# Nanobody substitutions against a SnoaL-like protein

The nanobody covered a largely helical surface on a SnoaL-like domain-containing protein from Pseudomonadota. One side of the site was a loop with the helix ends that flank it, and the other was a helix leading into a strand.

Target sequence: MTTDDNAHAELHALLENWVSAVRALDVPGITAHYSRDILAFDAVKQLQFKGVDAYARHWSECLQMCTQHTFDMHQLSFESSGDIAFGHYLAYCGGTDQDGVQNASWVRVTVGLRREQGQWKIAHEHYSIPFDPLTGQLLFDARP

Starting nanobody: EVQLVESGGGLVQAGGSLRLSCVASGITGPLLFMAWYRQPPGNERDWVATINGDTLKYADSVKGRFTVSRDNAKNTLYLQMNSLEPEDTATYYCWDANELIWGQGTLVTVSS

In silico complex, binder last:
Amino acid sequence: MTTDDNAHAELHALLENWVSAVRALDVPGITAHYSRDILAFDAVKQLQFKGVDAYARHWSECLQMCTQHTFDMHQLSFESSGDIAFGHYLAYCGGTDQDGVQNASWVRVTVGLRREQGQWKIAHEHYSIPFDPLTGQLLFDARP
Amino acid sequence: EVQLVESGGGLVQAGGSLRLSCVASGITGPLLFMAWYRQPPGNERDWVATINGDTLKYADSVKGRFTVSRDNAKNTLYLQMNSLEPEDTATYYCWDANELIWGQGTLVTVSS
Repeated sequence: MTTDDNAHAELHALLENWVSAVRALDVPGITAHYSRDILAFDAVKQLQFKGVDAYARHWSECLQMCTQHTFDMHQLSFESSGDIAFGHYLAYCGGTDQDGVQNASWVRVTVGLRREQGQWKIAHEHYSIPFDPLTGQLLFDARP
Repeated sequence: EVQLVESGGGLVQAGGSLRLSCVASGITGPLLFMAWYRQPPGNERDWVATINGDTLKYADSVKGRFTVSRDNAKNTLYLQMNSLEPEDTATYYCWDANELIWGQGTLVTVSS
């Protein structure tokens, strides 16, 4: 087993634990995986979220709007060197709103990770949805 | 300023029941998104249960034994714990999603 194989196993375990927290609506569990100075580019609302406290509030606000949450990772891949890693995946994510309307779509996710004090942390994540440049509309029905 | 105060912990025999309360003060609206966590002695804090609107979620280790509920008229979140086991021994914490704050905890000790 190489050093890269050990890092990949740790990074996969990190994201599986993170997804479990998302599905549990466990905001402290989600943010436990973030660097304190995380820079996040979510697909909605603000251009960026700087720091774990700001991003935790964003998570809390988003999860309050949903009664049920879906988050399924597909095509997860990592590359790492030393204490730095990045990964990318497609996520089928969303939920059921307070009116019972289900809203889920495919999004693209890129993550940057940094080992801090012996633990991998997410230092950056970037969610995006493609849009049609002629209409300006997001392509919520795009599929892998 | 919002504060959360847990109560109802204590010593109970295995198989017994306890009901924990978390009273919120300083709030200006209903308690919609809240959760219970527990920290066993010498261990990290674990998620127990979440209430978000009408959605209830439970950790696998407590499903069927614990029930989370709330009474917005009293600004109180409850955790009904039945069929308690020694492994449920922990300090139980209430958490609020609106202010991202924790209560100070209430100790539950389950003896065999």

All structures and binding changes described here came from computation, and none was measured in the lab. Residues are numbered sequentially along each chain, not by an antibody scheme.

In the starting model, the binder's framework residues Tyr37, Trp47 and Trp102, with Trp95 of CDR3, lay over the target's Ala24 to Pro28 stretch. CDR2 reached from target Arg23 to Thr67, CDR3 met the helix bearing Ala56, Arg57, Ser60 and Gln64, and Phe33 of CDR1 sat between the two sides. Each mutant was made from, and compared with, the best design so far, called the incumbent.

## 1. Lys57 to Asp

Changing the binder's Lys57 to Asp was predicted to make it bind much more weakly. This CDR2 lysine had rested against target Arg23, Ala24 and Leu25, whereas aspartate only grazed Ala24. The hydrogen bond from binder Thr50 to the Ala24 backbone also disappeared. Lysine's long aliphatic stem probably provided coverage that a short, charged side chain could not.

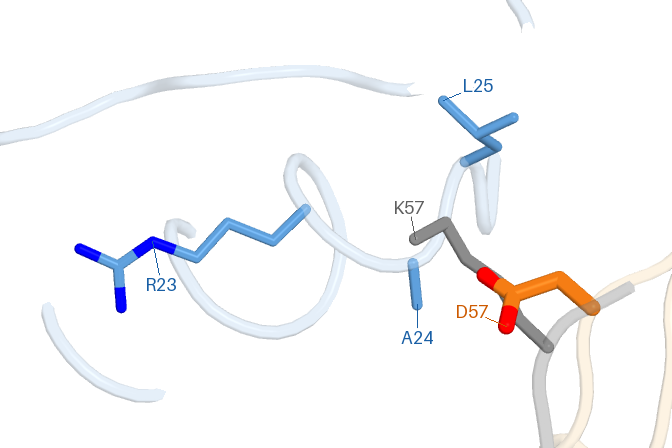
Lys57 to Asp beside target Arg23, Ala24 and Leu25, with the old side chain gray, the new one orange and target residues blue. Throughout, dashed lines are the polar contacts of just the one model drawn; some don't hold up in repeat predictions, and the text doesn't count them.

## 2. Ala97 to Val

Ala97 to Val, in CDR3, was expected to reduce affinity sharply. Alanine had hydrogen-bonded through its backbone to target Ser60. The mutant could not be placed reliably on the target, so its contacts are unknown, but a branched side chain may have crowded this close approach.

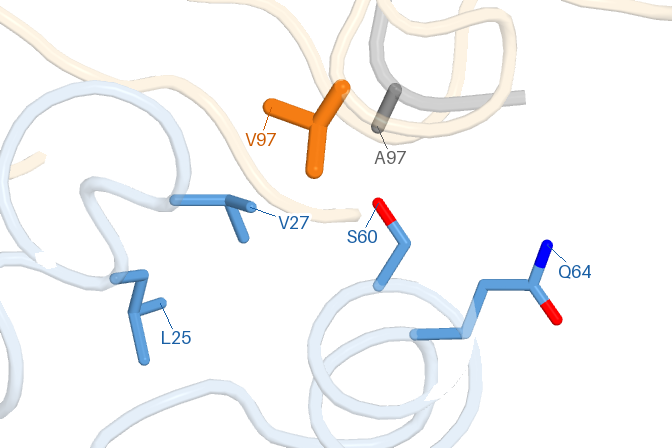
Ala97 to Val with target Leu25, Val27, Ser60 and Gln64.

## 3. Thr50 to Asn

With Thr50 to Asn in CDR2, the nanobody was predicted to bind far more weakly. Asparagine kept the hydrogen bond to the target's Ala24 backbone but lost threonine's contact with Leu25. Binder Asn52 traded Leu25 for contacts with target Gln64, while binder Thr55 lost its bond to the Thr67 backbone and Lys57 left Arg23. Threonine's compact shape may have helped seat the whole loop.

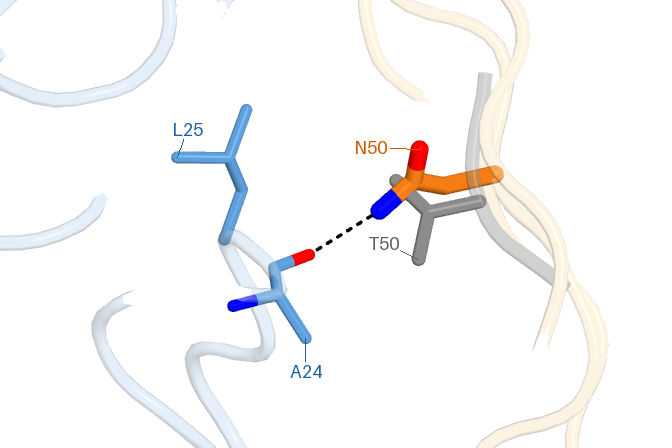
Thr50 to Asn next to target Ala24 and Leu25.

## 4. Lys57 to Thr and Glu99 to Asp

Pairing Lys57 to Thr with Glu99 to Asp was expected to reduce affinity greatly. Threonine formed a hydrogen bond to the target's Ala24 backbone in place of lysine's packing across Arg23, Ala24 and Leu25. In CDR3, both acids at position 99 only brushed target Arg57. The lost lysine packing seemed the likelier cause, though the pair did not isolate it.

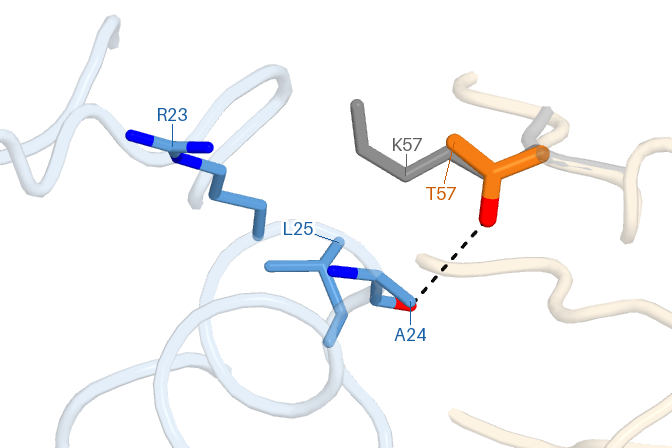
Lys57 to Thr with target Arg23, Ala24 and Leu25.

## 5. Phe33 to Tyr

The Phe33 to Tyr mutant was predicted to bind more tightly and became the incumbent. In CDR1, phenylalanine had lain against target Leu25, Val27, Leu63 and Gln64. Tyrosine kept all but Val27 and added a hydrogen bond to the Leu25 backbone, although binder Lys57 lost its packing with Arg23. The hydroxyl probably supplied a polar anchor while the ring went on covering the hydrophobic patch.

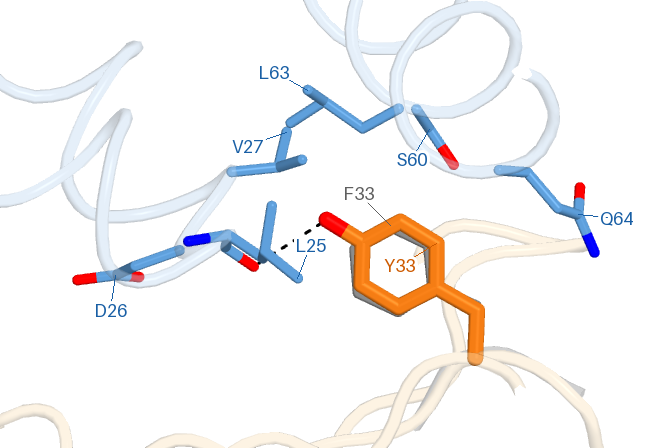
Phe33 to Tyr among target Leu25, Asp26, Val27, Ser60, Leu63 and Gln64.

## 6. Asn98 to Val

Asn98 to Val was expected to reduce affinity substantially. The CDR3 asparagine had hydrogen-bonded to target Gln64 and, through its backbone, to target Arg57. No dependable complex emerged for the mutant. Valine has no polar side-chain group to offer Gln64, and its branching may also have strained the loop.

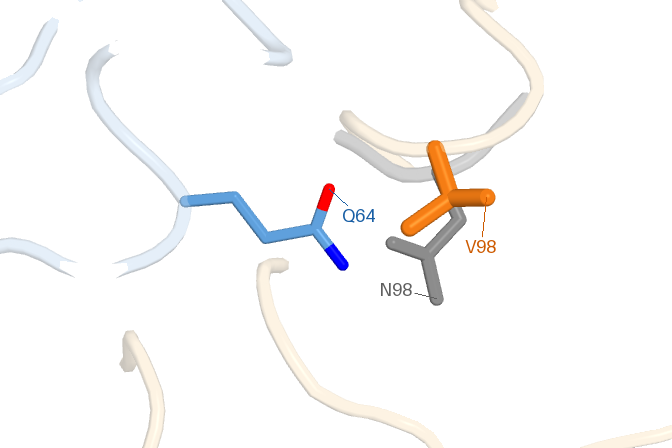
Asn98 to Val near target Gln64.

## 7. Asn52 to Tyr

After Asn52 to Tyr in CDR2, the binder was predicted to bind much more weakly. Asparagine had touched target Leu25 and hydrogen-bonded to the Leu63 backbone. The mutant's placement was too uncertain to interpret, but the ring may have been too large for the space between those residues.

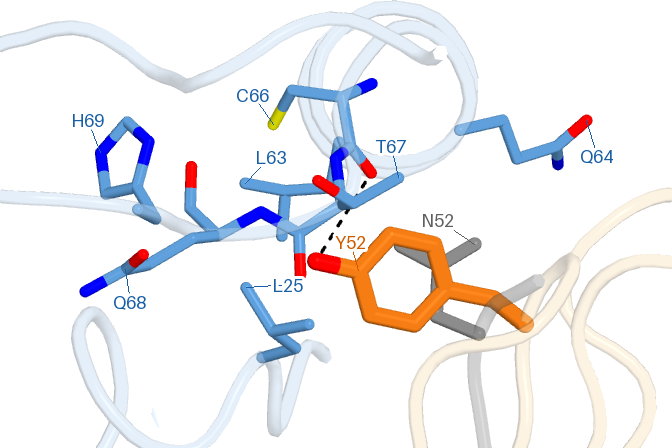
Asn52 to Tyr with target Leu25, Leu63, Gln64 and Cys66 through His69.

## 8. Glu99 to Asp and Leu100 to Ser

Together, Glu99 to Asp and Leu100 to Ser were expected to reduce affinity by a wide margin. Leucine had covered target Ala56 and Arg57, whereas serine scarcely reached Ser60. Position 99 went from a marginal contact with target Arg57 to no consistent one, and binder Ala97 lost its backbone bond to Ser60.

New packing of binder Tyr33 against Val27 and Ser60, and of Asn52 against Gln64, did not compensate. CDR3 plausibly lost a hydrophobic support on the helix, though either substitution could have contributed.

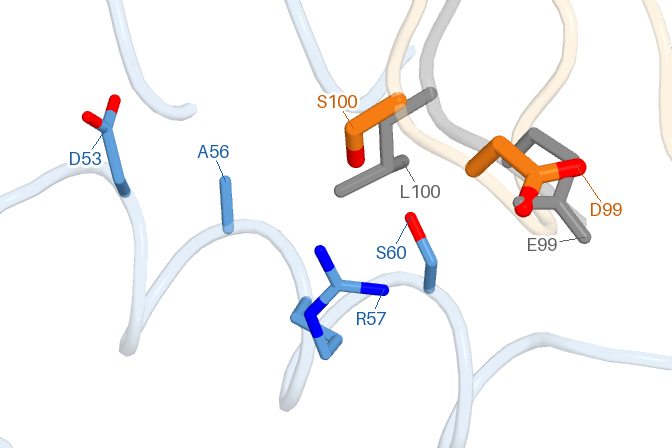
Leu100 to Ser and Glu99 to Asp with target Asp53, Ala56, Arg57 and Ser60.

## 9. Ala97 to Gly and Asn98 to Ser

Ala97 to Gly with Asn98 to Ser was expected to enhance affinity, and both were carried forward with Tyr33. Glycine kept the backbone bond to target Ser60, and serine preserved both of asparagine's bonds, to target Arg57 and Gln64. Binder Tyr33 gained packing against Ser60. Smaller residues may have let CDR3 settle against the helix with its polar contacts intact, but neither substitution can be credited alone.

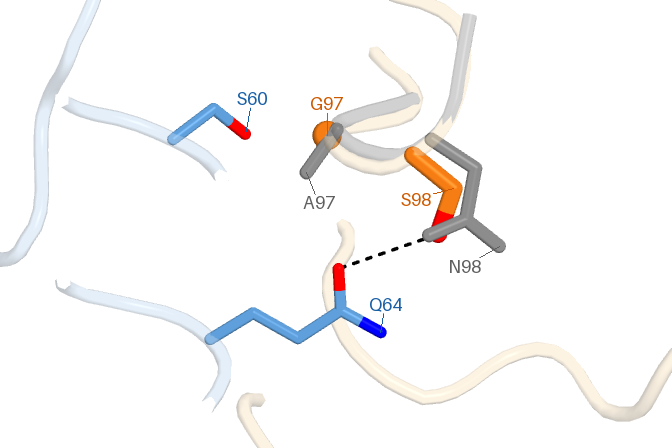
Ala97 to Gly and Asn98 to Ser beside target Ser60 and Gln64.

## 10. Asn52 to Leu

Asn52 to Leu gave a mutant predicted to bind more tightly, making it the new incumbent. Leucine gave up asparagine's hydrogen bonds to the target backbone at Leu63 and Cys66 and nestled against Leu25, Leu63 and Gln64. Binder Leu32 also came into contact with Gln64.

Binder Tyr33 lost its packing with Leu63, Thr55 its packing with Thr67, and Lys57 a bond to the Arg23 backbone. Bridging the two target leucines with a medium-sized nonpolar side chain apparently outweighed these losses, without the bulk of tyrosine.

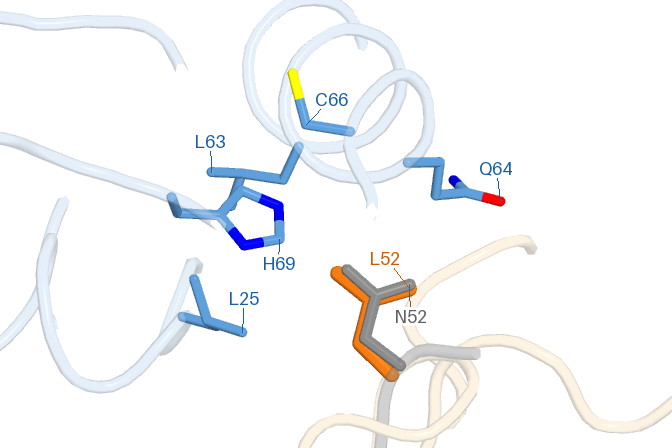
Asn52 to Leu among target Leu25, Leu63, Gln64, Cys66 and His69.

## 11. Gly97 to Ser

The Gly97 to Ser mutant was predicted to bind far more weakly. Glycine's backbone bond to target Ser60 gave way to glancing contacts with Ser60 and Gln64, and binder Ser98 lost its bond to Gln64, although Tyr33 regained Leu63. Since alanine had kept the Ser60 bond in earlier designs, even an added hydroxyl seemed to disturb this tight spot.

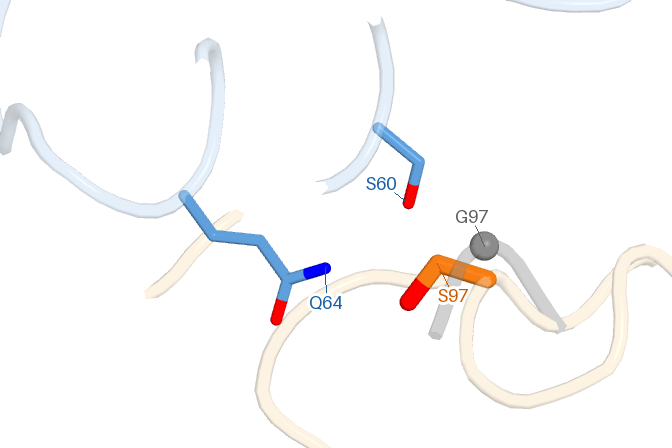
Gly97 to Ser next to target Ser60 and Gln64.

## 12. Thr50 to Asn and Ser98 to Leu

Combining Thr50 to Asn with Ser98 to Leu was expected to reduce affinity markedly. Asparagine kept the bond to the target's Ala24 backbone and added one to that of Leu25. Leucine replaced serine's hydrogen bond to Gln64 with packing, and its backbone bonded to target Arg57. Asn50 alone had already been unfavorable in an earlier design, so the effect of Leu98 remained unclear.

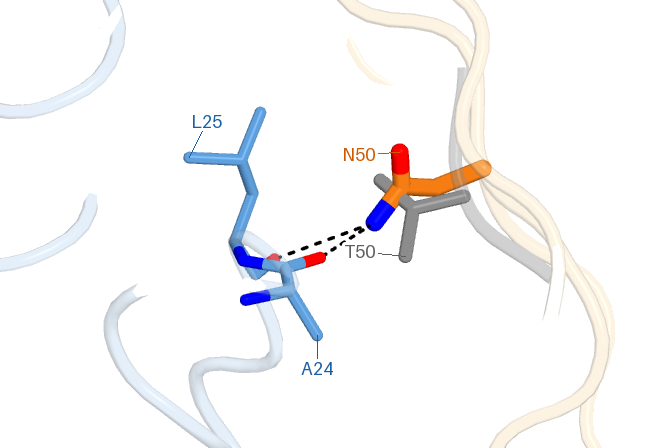
Thr50 to Asn with target Ala24 and Leu25.

## 13. Leu52 to Thr and Leu100 to Thr

With Leu52 to Thr and Leu100 to Thr, the nanobody was predicted to bind much more weakly. The first leucine had contacted target Leu25, Leu63 and Gln64, and the second Ala56 and Arg57. The mutant had no trustworthy binding arrangement. Shorter, more polar side chains probably covered these patches less well, but their separate effects could not be resolved.

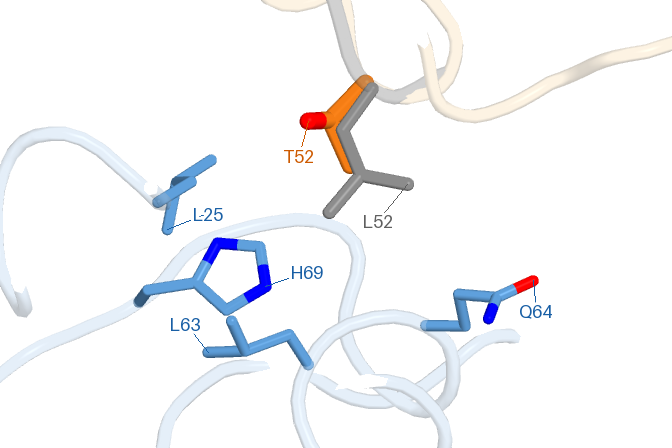
Leu52 to Thr, laid onto the earlier design's pose, with target Leu25, Leu63, Gln64 and His69.

## 14. Ser98 to Phe

Ser98 to Phe was expected to reduce affinity. Serine's hydrogen bond to target Gln64 was lost, and the ring made only a faint contact with that residue. Alongside the valine and leucine mutants, this suggested that the position suited a small hydrogen-bonding partner better than a hydrophobic group.

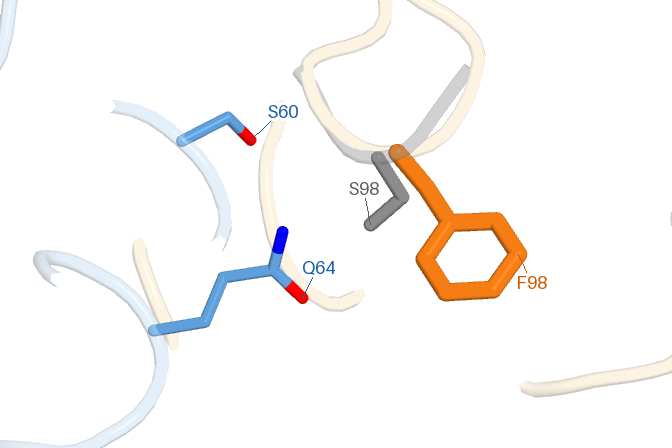
Ser98 to Phe near target Ser60 and Gln64.

## 15. Gly97 to Tyr

The binder carrying Gly97 to Tyr was predicted to bind far more weakly. Tyrosine retained the backbone bond to target Ser60, lay against Val27 and Gln64, and hydrogen-bonded to the Leu25 backbone. However, binder Tyr33 lost its own bond to Leu25 and its contact with Val27, and Leu32 left Gln64. The new ring appeared to compete for space that CDR1 already filled.

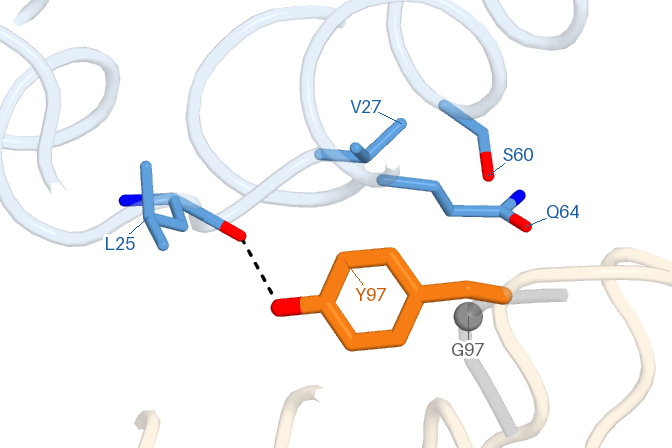
Gly97 to Tyr among target Leu25, Val27, Ser60 and Gln64.

## The best design and the target's preferences

The best design came from mutant 10 and carried Phe33 to Tyr, Asn52 to Leu, Ala97 to Gly and Asn98 to Ser. It was predicted to bind far more tightly than the starting nanobody, and its interface was modelled with confidence.

Final nanobody: EVQLVESGGGLVQAGGSLRLSCVASGITGPLLYMAWYRQPPGNERDWVATILGDTLKYADSVKGRFTVSRDNAKNTLYLQMNSLEPEDTATYYCWDGSELIWGQGTLVTVSS

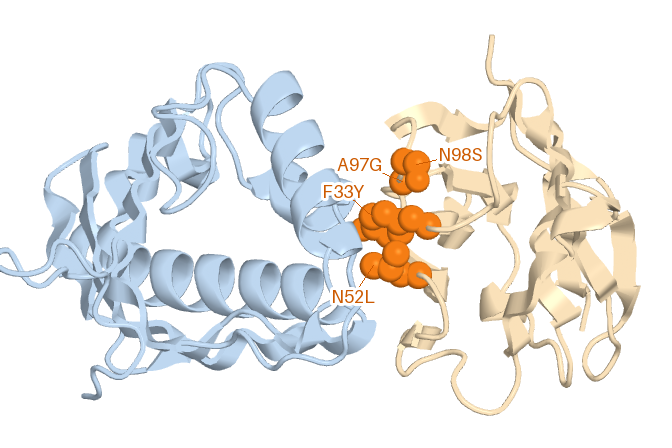
The final complex, with the target pale blue, the binder pale orange and the side chains that differ from the start as orange spheres.

Around the target's Leu25, the predictions favored nonpolar coverage combined with hydrogen bonds to the target backbone. Binder Tyr33 provided both, Leu52 bridged to Leu63, and Thr50 and the long Lys57 held the Ala24 edge. Binder Tyr37, Trp47, Trp95 and Trp102 covered the Ala24 to Pro28 stretch, with Tyr37 bonding to Asp26, but were never varied.

Along the target's Ser60 and Gln64 helix, the predictions favored glycine at binder position 97 paired with a small polar serine at 98. Leucine at 100 appeared worth keeping over Ala56 and Arg57, although it was only ever replaced alongside another substitution.

The predictions argued against anything larger than alanine at binder position 97, hydrophobic residues at 98, tyrosine at 52, asparagine at 50 and short side chains at 57. Added contacts were a poor guide when they displaced those of neighboring residues.